The target was immunity protein Imm1 from Streptomyces.

Target sequence: MFEIRVICDPADADRVTAALTTAFAIGDARRYPTRDGKRTRLYLAADHHPAPKDWPTPEQAYASAPSINSEIGWTACTLATAECFTELDREFYLRKAALLDRIALLDEPAGTDGDATDTAFAAAVYLLDIDQPGVICDPRAYVRQQYARLHDQ

Starting nanobody, numbered sequentially like the target: QVQLQESGGGLVQAGGSLRLTCALSERTYRIYSVGWFRQPPGKEREFVASLRWYTQRTHYTDSVKGRFTISRDNAENTLYLQMNSLKTEDTAVYYCAARRTSRGDDPEFYDYWGQGTQVTVSS

Here is the predicted structure of the unmutated complex.
Amino acid sequence: MFEIRVICDPADADRVTAALTTAFAIGDARRYPTRDGKRTRLYLAADHHPAPKDWPTPEQAYASAPSINSEIGWTACTLATAECFTELDREFYLRKAALLDRIALLDEPAGTDGDATDTAFAAAVYLLDIDQPGVICDPRAYVRQQYARLHDQ
Amino acid sequence: QVQLQESGGGLVQAGGSLRLTCALSERTYRIYSVGWFRQPPGKEREFVASLRWYTQRTHYTDSVKGRFTISRDNAENTLYLQMNSLKTEDTAVYYCAARRTSRGDDPEFYDYWGQGTQVTVSS
Repeated sequence: MFEIRVICDPADADRVTAALTTAFAIGDARRYPTRDGKRTRLYLAADHHPAPKDWPTPEQAYASAPSINSEIGWTACTLATAECFTELDREFYLRKAALLDRIALLDEPAGTDGDATDTAFAAAVYLLDIDQPGVICDPRAYVRQQYARLHDQ
Repeated sequence: QVQLQESGGGLVQAGGSLRLTCALSERTYRIYSVGWFRQPPGKEREFVASLRWYTQRTHYTDSVKGRFTISRDNAENTLYLQMNSLKTEDTAVYYCAARRTSRGDDPEFYDYWGQGTQVTVSS
């Protein structure tokens, strides 16, 4: 959460508030005159809009995914057959992050930090760094969303 | 670069309560977990509690279980430590910290640290 502070003409206050409400989740605006009385100070409690409510569960995202063993094979084969000095594409990183997420989900009922969880988180962060989507969200949830969209096409 | 700032420390009588607050300077998807550490007088810094940022799974050192609660407020980007039934041995400088990895709760695994806030519990 953050606070937005604006000094503007009183006639603009409603338009400014409306525009900011489009960009952010805004609480009630507080208004005060400036010391000279010529303009208005706005104080708006703000947050980012919530992430979309239809973030898929792991079960939903991976329902049609190939087996974990098959995806391990694909990942290894793709890496082994990549030409020298060739960058791997986004699909490789998405499928790798999804694979690592699925492996980590098998281990996490134990409730401990583990190498699988760290690796899944790191791969998910890497995908966010590639995509630069302009949202702040759980990186592993982002992988699940993007994986589900890949299979919708 | 995430900056951390603690507040809410002070003097309290044994059996009392205190709530510590830690403000994170910016939102980022790179934080794996956050935690509270304390340094009692003349002792090394020790783990108190941690919280996984996205799952909110918590872990506590044994001496504070049932008395302390770690939590966060997503809207305010803030971490809390509610301390109840305080004892004189809880007297320490309390630090909030954040890390980007899943490796353990030892201080060496935390990347970002606050400046600390003094908590003094009198008898």

All structures and outcomes here were computed predictions, not measurements.

Round 1 put tyrosine in place of the binder's Arg52, isoleucine in place of Arg100 and Ser102, and glutamate in place of Thr101. Arg52 had formed a salt bridge with the target's Asp113, Arg100 had grazed Phe121, Ser102 had rested against Asp118, and Thr101 had no steady partner. The complex was predicted to form far less readily than with the starting design, which remained the reference. No reliable pose emerged to single out a cause.

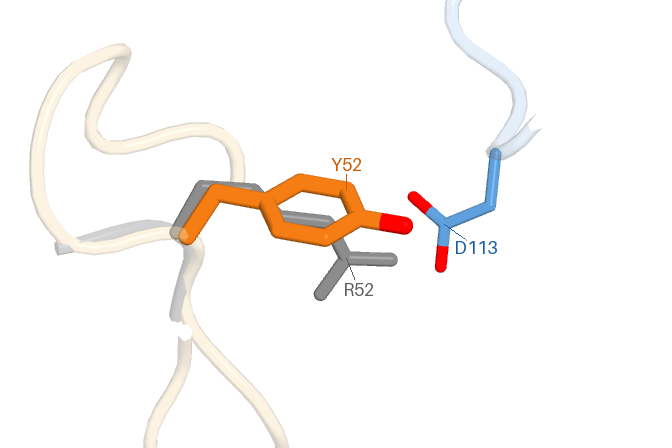
Tyrosine in place of Arg52 near target Asp113, overlaid on the reference pose, with the old side chain gray, the new orange and target residues blue. Each close-up shows one of several predicted models, with close polar atoms joined by dashes; the discussion ignores those that don't recur across predictions.

Round 2 tried arginine in place of Tyr29, lysine in place of Arg30 and aspartate in place of Arg103. The first two, in the CDR1 loop, had gripped a target helix at Val125 and Asp129; Arg103 had brushed the target's Asp118. Once these swaps were made, the modelled interaction was severely undermined. The pose was uncertain, but an aspartate beside the target's acidic residues may have been repelled.

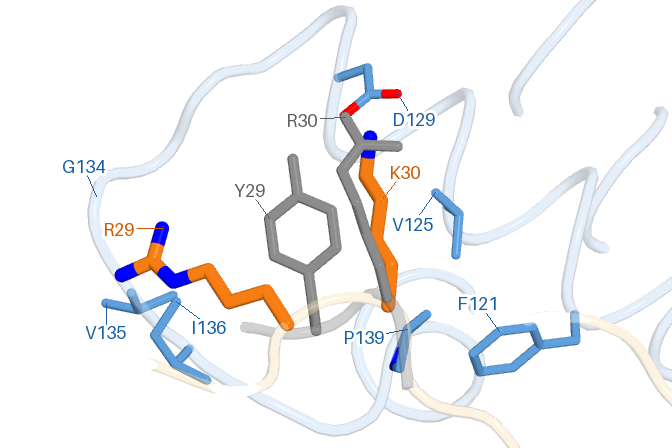
Arginine at 29 and lysine at 30, overlaid near target Val125 and Asp129.

Round 3 brought tryptophan in place of Arg27, methionine in place of Thr28, lysine in place of Tyr32 and arginine in place of Ser102. The first two had skimmed the target's Ile136, Tyr32 had lain against Thr117 and Phe121, and Ser102 against Asp118. This variant showed much poorer predicted binding and no dependable pose. Lysine was plausibly a poor substitute for a ring against the target's Phe121.

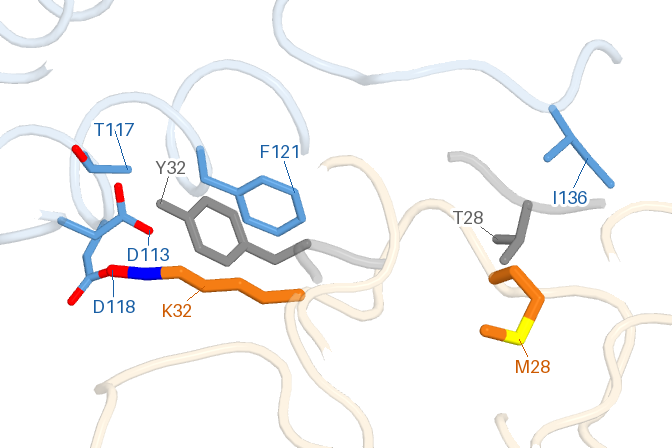
Lysine at 32 and methionine at 28, with target Thr117, Phe121 and Ile136.

Round 4 used tyrosine in place of Arg30, which had paired with the target's Asp129, and isoleucine in place of Tyr54, which had covered the target's Cys137 to Pro139 and hydrogen-bonded to the Cys137 backbone. The computed hold on the target loosened greatly, leaving no trustworthy pose. Losing either the charge pair or the broad ring could have been responsible.

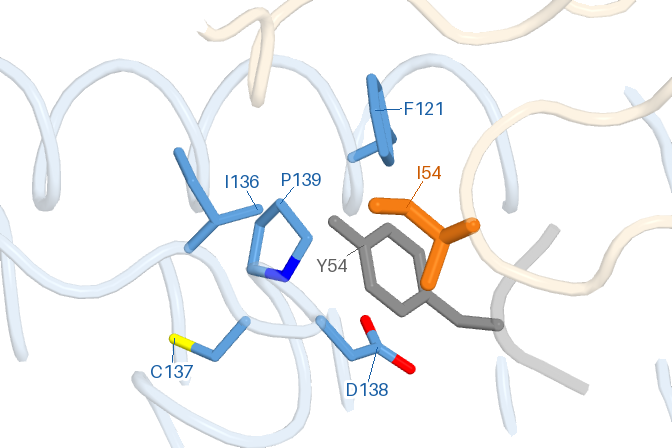
Isoleucine at 54, with target Cys137, Asp138 and Pro139.

Round 5 placed phenylalanine in place of Tyr32, by the target's Thr117 and Phe121, and aspartate in place of Ser102, by its Asp118. The pair was worth a look because it sharply impaired predicted binding. The pose was unresolved, though setting one carboxylate against another seemed likelier to hurt than removing a hydroxyl.

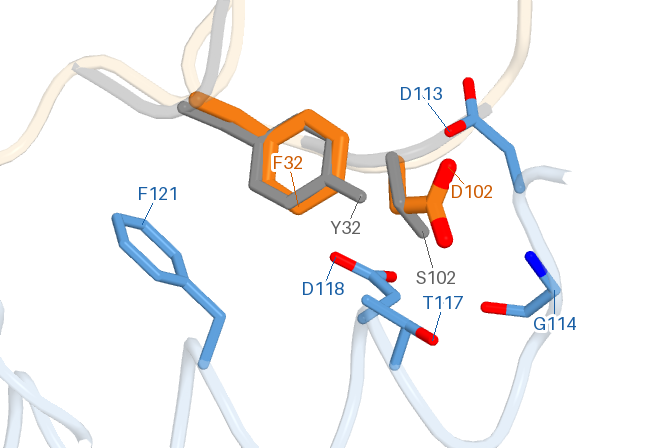
Phenylalanine at 32 and aspartate at 102, overlaid near target Thr117, Asp118 and Phe121.

Round 6 repeated phenylalanine in place of Tyr32, now with tryptophan in place of Tyr54, the CDR2 residue lying over the target's Cys137 to Pro139. The complex was predicted to form more readily, and this design became the reference. Phe32 kept its predecessor's contacts. Trp54 lost the backbone hydrogen bond but extended to the target's Phe121 and Ile136, so wider nonpolar coverage probably helped. The result also cast suspicion on the binder's Asp102 in round 5.

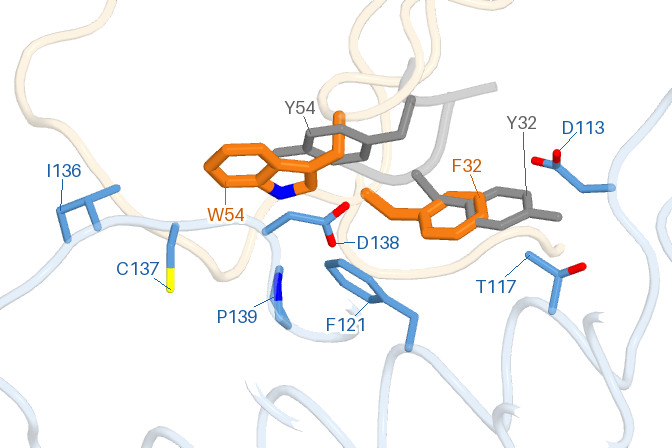
Tryptophan at 54 and phenylalanine at 32, with target Phe121 and Ile136 to Pro139.

Round 7 tested leucine in place of Arg27, proline in place of Thr28, lysine in place of Ile31 and tryptophan in place of Arg99. Arg27 had leaned on the target's Ile136, Thr28 and Ile31 had only brushed Ile136 and Phe121 respectively, and Arg99 had no lasting contact. Once these were made, the predicted interaction was badly undermined, with no settled pose. Such peripheral contacts explained little; proline may have distorted CDR1.

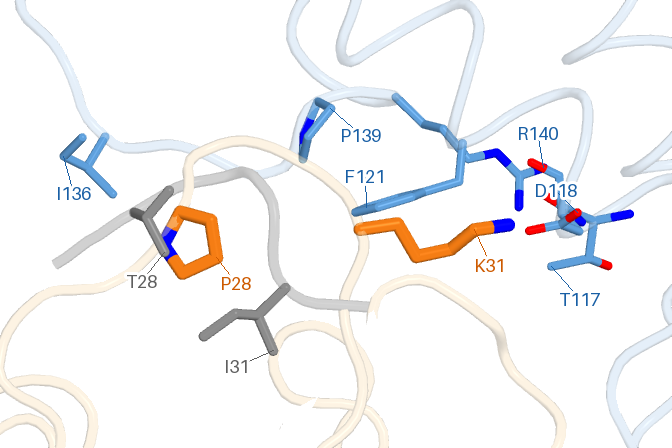
Lysine at 31 and proline at 28, overlaid near target Phe121 and Ile136.

Round 8 combined arginine in place of Tyr29, tyrosine in place of Arg30 and Phe32, and aspartate in place of Ser102. Tyr29 had touched the target's Val125, Leu128 and Pro139 and, like Arg30, engaged Asp129. Phe32 had met the target's Thr117 and Phe121, and Ser102 its Asp118. The variant showed far poorer computed binding and no credible pose. Reversing the order of ring and charge in CDR1 probably mismatched the helix, and the suspect aspartate was back.

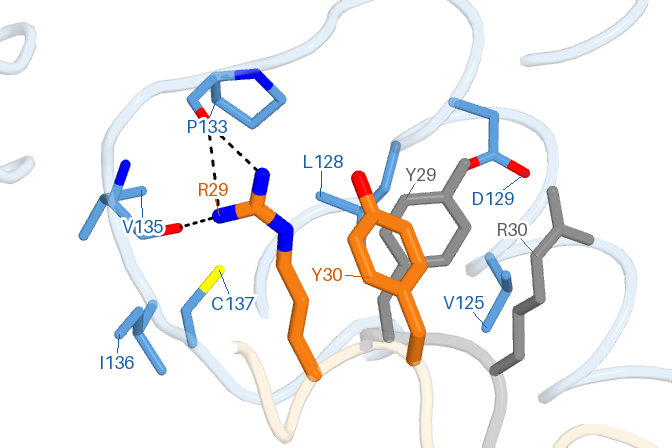
Arginine at 29 and tyrosine at 30, with target Val125, Leu128 and Asp129.

Round 9 introduced tyrosine in place of Arg52, glutamate in place of Arg57 and glycine in place of Arg99. Arg52 and Arg57 had both made salt bridges to the target's Asp113, Arg57 also bonding to the Gly111 backbone; Arg99 had no regular partner. With these swaps, the predicted hold tightened greatly, and the design became the reference.

Glu57 hydrogen-bonded to the target's Thr112, Tyr52 lightly touched Thr112 and Asp113, and Gly99 made no steady contact. The binder's Arg30 regained the target's Val125, while Ser102 stopped packing against Asp118. These contacts did not readily explain so large a gain, but the salt bridges to the target's Asp113 were evidently dispensable. Tyr52 alone was therefore unlikely to account for round 1.

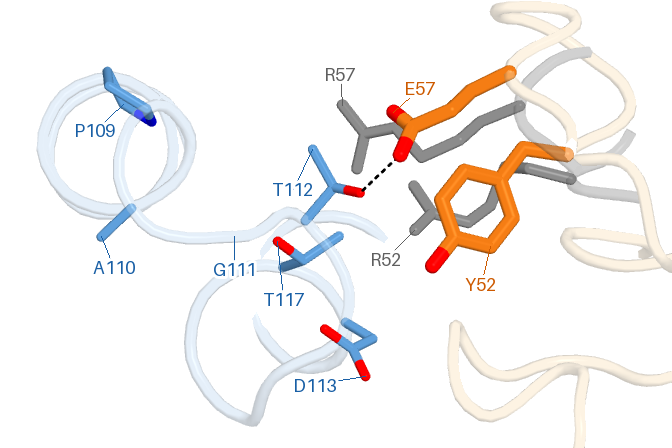
Glutamate at 57 and tyrosine at 52, with target Thr112 and Asp113.

Round 10 took tryptophan in place of Tyr29, lysine in place of Trp54, glutamine in place of Glu57 and alanine in place of Thr101. Tyr29 had bonded to the target's Asp129 amid nonpolar neighbours, Trp54 had covered Ile136 to Pro139, Glu57 had held Thr112, and Thr101 had grazed Asp118. The set was instructive because it greatly impaired modelled binding. No pose was dependable, but disturbing both aromatic anchors was a likely cause.

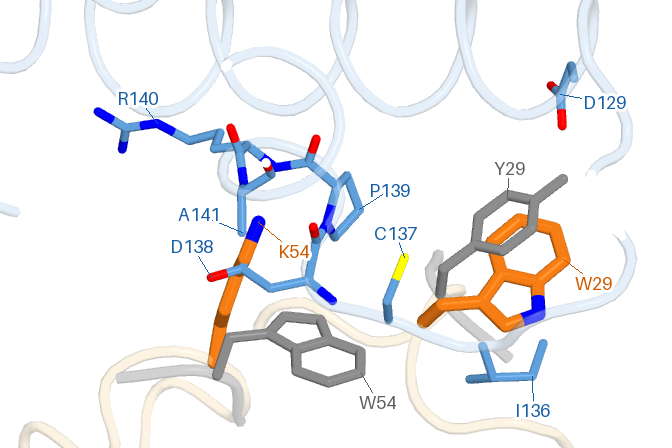
Tryptophan at 29 and lysine at 54, overlaid near target Asp129 and Ile136 to Pro139.

Round 11 put tryptophan in place of Phe32, serine in place of Thr101, asparagine in place of Asp105 and tyrosine in place of Phe109. Phe32 had sat against the target's Thr117 and Phe121, Thr101 had barely reached Asp118, and the other two had no stable contact. The complex was expected to form more readily, making this the reference.

Trp32 additionally reached the target's Arg140, and Ser101 hydrogen-bonded to Asp118, while Asn105 and Tyr109 still lacked steady partners. The binder's Tyr52 gained hydrogen bonds to the target's Thr112, and Ser102 settled against Thr117. A larger ring and a better-seated CDR3 may both have contributed, though no swap was isolated.

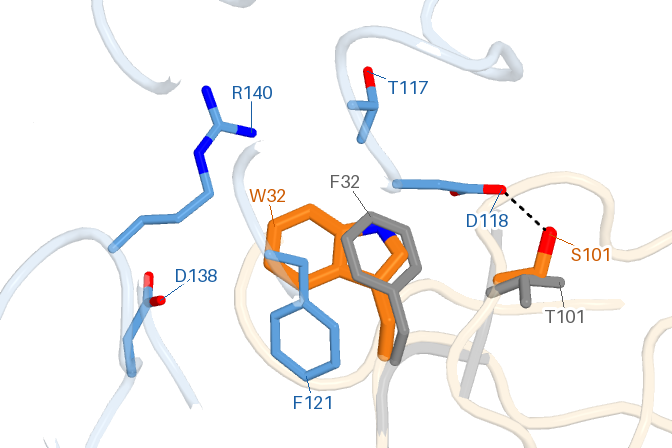
Tryptophan at 32 and serine at 101, with target Asp118, Phe121 and Arg140.

Round 12 tried phenylalanine in place of Arg27, histidine in place of Glu57, and lysine in place of Ser102 and Arg103. Arg27 had skimmed the target's Ile136 and Glu57 had bonded to Thr112. Ser102 had hydrogen-bonded to the target's Asp118 and the backbone of Thr112 and Gly114, while Arg103 had bridged Asp115 and Asp118. Once these swaps were made, the computed interaction was heavily undermined and the pose became uncertain. Lysine probably could not fit the serine's niche, however suitable its charge.

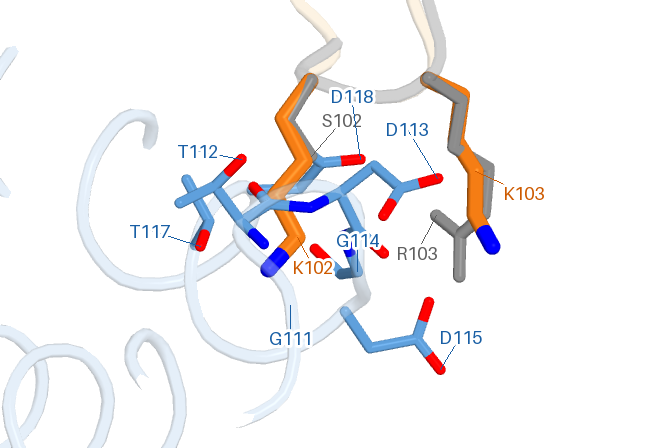
Lysines at 102 and 103, overlaid near target Gly114, Asp115 and Asp118.

Round 13 used arginine in place of Tyr52, tyrosine in place of Trp54 and leucine in place of Arg103. These had engaged, respectively, the target's Thr112, its Ile136 to Pro139 stretch, and its Asp115 and Asp118. The variant showed much poorer predicted binding, without a reliable pose. It reversed parts of earlier gains, and leucine could not offset the two target aspartates; either might have mattered.

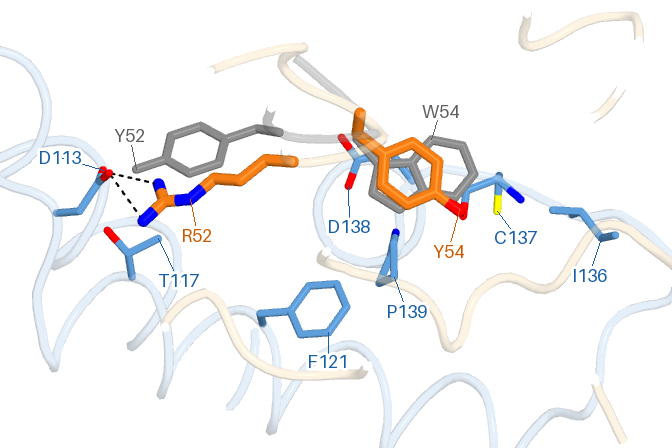
Tyrosine at 54 and arginine at 52, with target Asp113 and Ile136 to Pro139.

Round 14 brought glutamate in place of Ile31, tyrosine in place of Trp32 and leucine in place of Arg100. All three had touched the target's Phe121, Ile31 only faintly, and Trp32 had also met Thr117 and Arg140. The modelled hold loosened greatly, and no pose was convincing. Smaller side chains and a new negative charge may have spoiled the packing around that target ring.

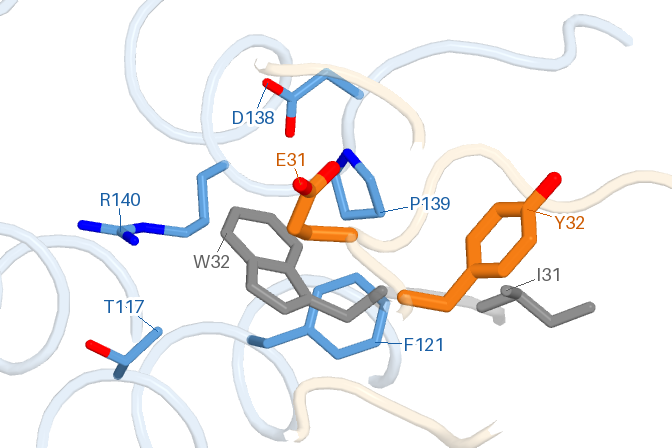
Tyrosine at 32 and glutamate at 31, overlaid near target Phe121 and Arg140.

Round 15 tested serine in place of Thr28 and Glu57, aspartate in place of Arg30 and tyrosine in place of Arg100. Thr28 had brushed the target's Ile136, Glu57 had held Thr112, Arg30 had paired with Asp129, and Arg100 had lain on Phe121. The combination merited attention because it severely impaired predicted binding. The pose was unresolved, but Asp30 would presumably repel the target's Asp129.

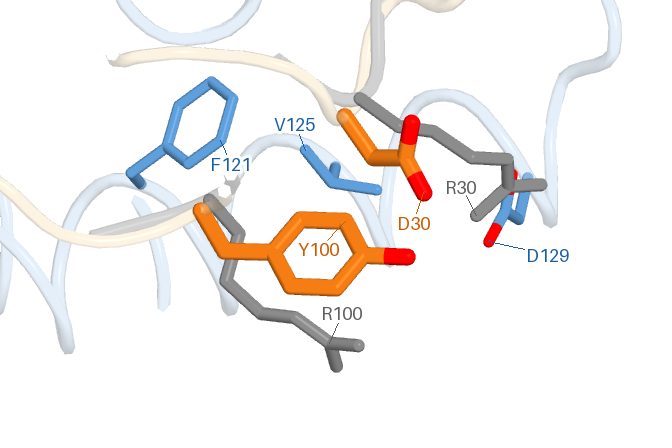
Aspartate at 30 and tyrosine at 100, overlaid near target Phe121 and Asp129.

Round 16 placed tryptophan in place of Arg100, arginine in place of Ser102 and tyrosine in place of Arg103, within the CDR3 segment that had met the target from Thr112 to Phe121. The complex was predicted to form far less readily.

Trp100 spread over the target's Asp118, Phe121 and Ala122, but Arg102 lost the serine's bonds to the Thr112 and Gly114 backbone. Tyr103 offered hydrogen bonds to the target's Gly114 and Asp115 instead of salt bridges, and Tyr52 lost Thr112 altogether. Extra bulk had apparently displaced a close polar fit.

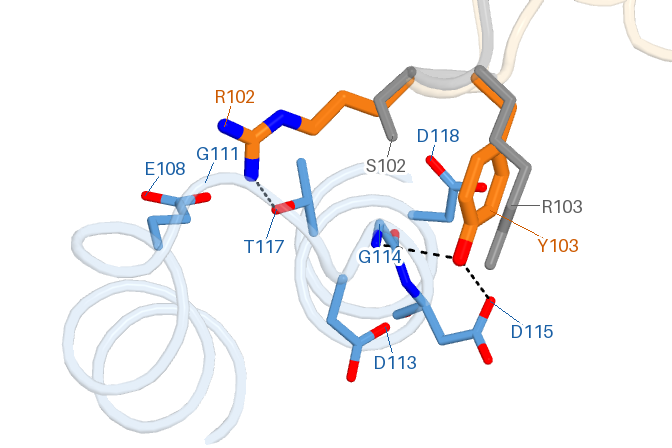
Arginine at 102 and tyrosine at 103 near target Gly114, Asp115 and Asp118, with the old binder overlaid on the new pose.

Round 17 put valine in place of Thr28, which had grazed the target's Ile136, and alanine in place of Trp54, which had covered Ile136 to Pro139. Once these were made, the predicted interaction was greatly undermined, with no secure pose. Removing the large ring seemed the likelier cause, since valine was close to threonine in size.

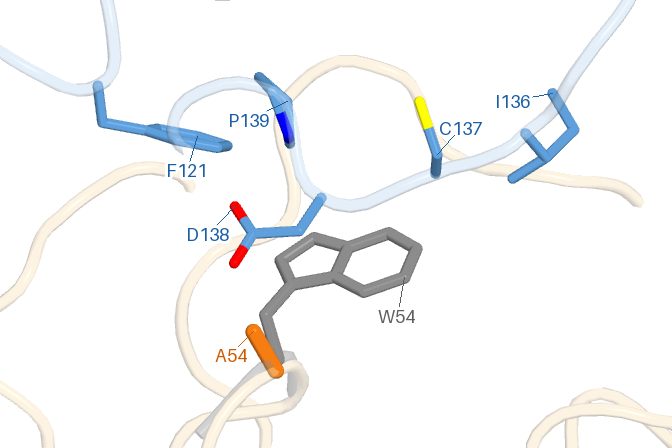
Alanine at 54, overlaid near target Ile136 to Pro139.

The best design was that of round 11, carrying forward the swaps of rounds 6 and 9 as well. Its interface was confidently modelled, and its predicted binding was far better than at the start.

Final sequence: QVQLQESGGGLVQAGGSLRLTCALSERTYRIWSVGWFRQPPGKEREFVASLYWWTQETHYTDSVKGRFTISRDNAENTLYLQMNSLKTEDTAVYYCAAGRSSRGNDPEYYDYWGQGTQVTVSS

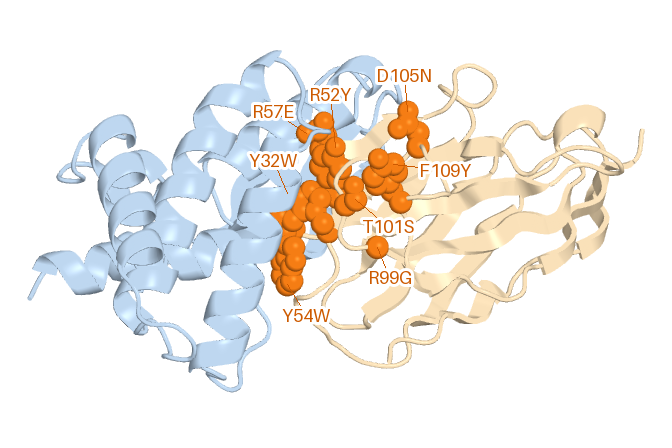
The final complex, with the target pale blue, the binder pale orange and the changed side chains as orange spheres.

The predictions favored aromatic coverage beside a close polar fit, although swaps always came in groups. Tyr29 suited the target's Val125, Leu128, Ile136 and Pro139, and joined Arg30 in engaging Asp129. Tryptophans suited binder position 32, against the target's Thr117, Phe121 and Arg140, and position 54, over Ile136 to Pro139. Arg100 added packing on the target's Phe121.

On the polar side, the favored design held the target's Thr112 with Tyr52 and Glu57, bonded to its Asp118 with small serines at 101 and 102, and paired Arg103 with its Asp115 and Asp118. The predictions argued against acidic residues at binder positions 30, 102 and 103, bulk at 102, and the loss of rings at 29, 32 or 54.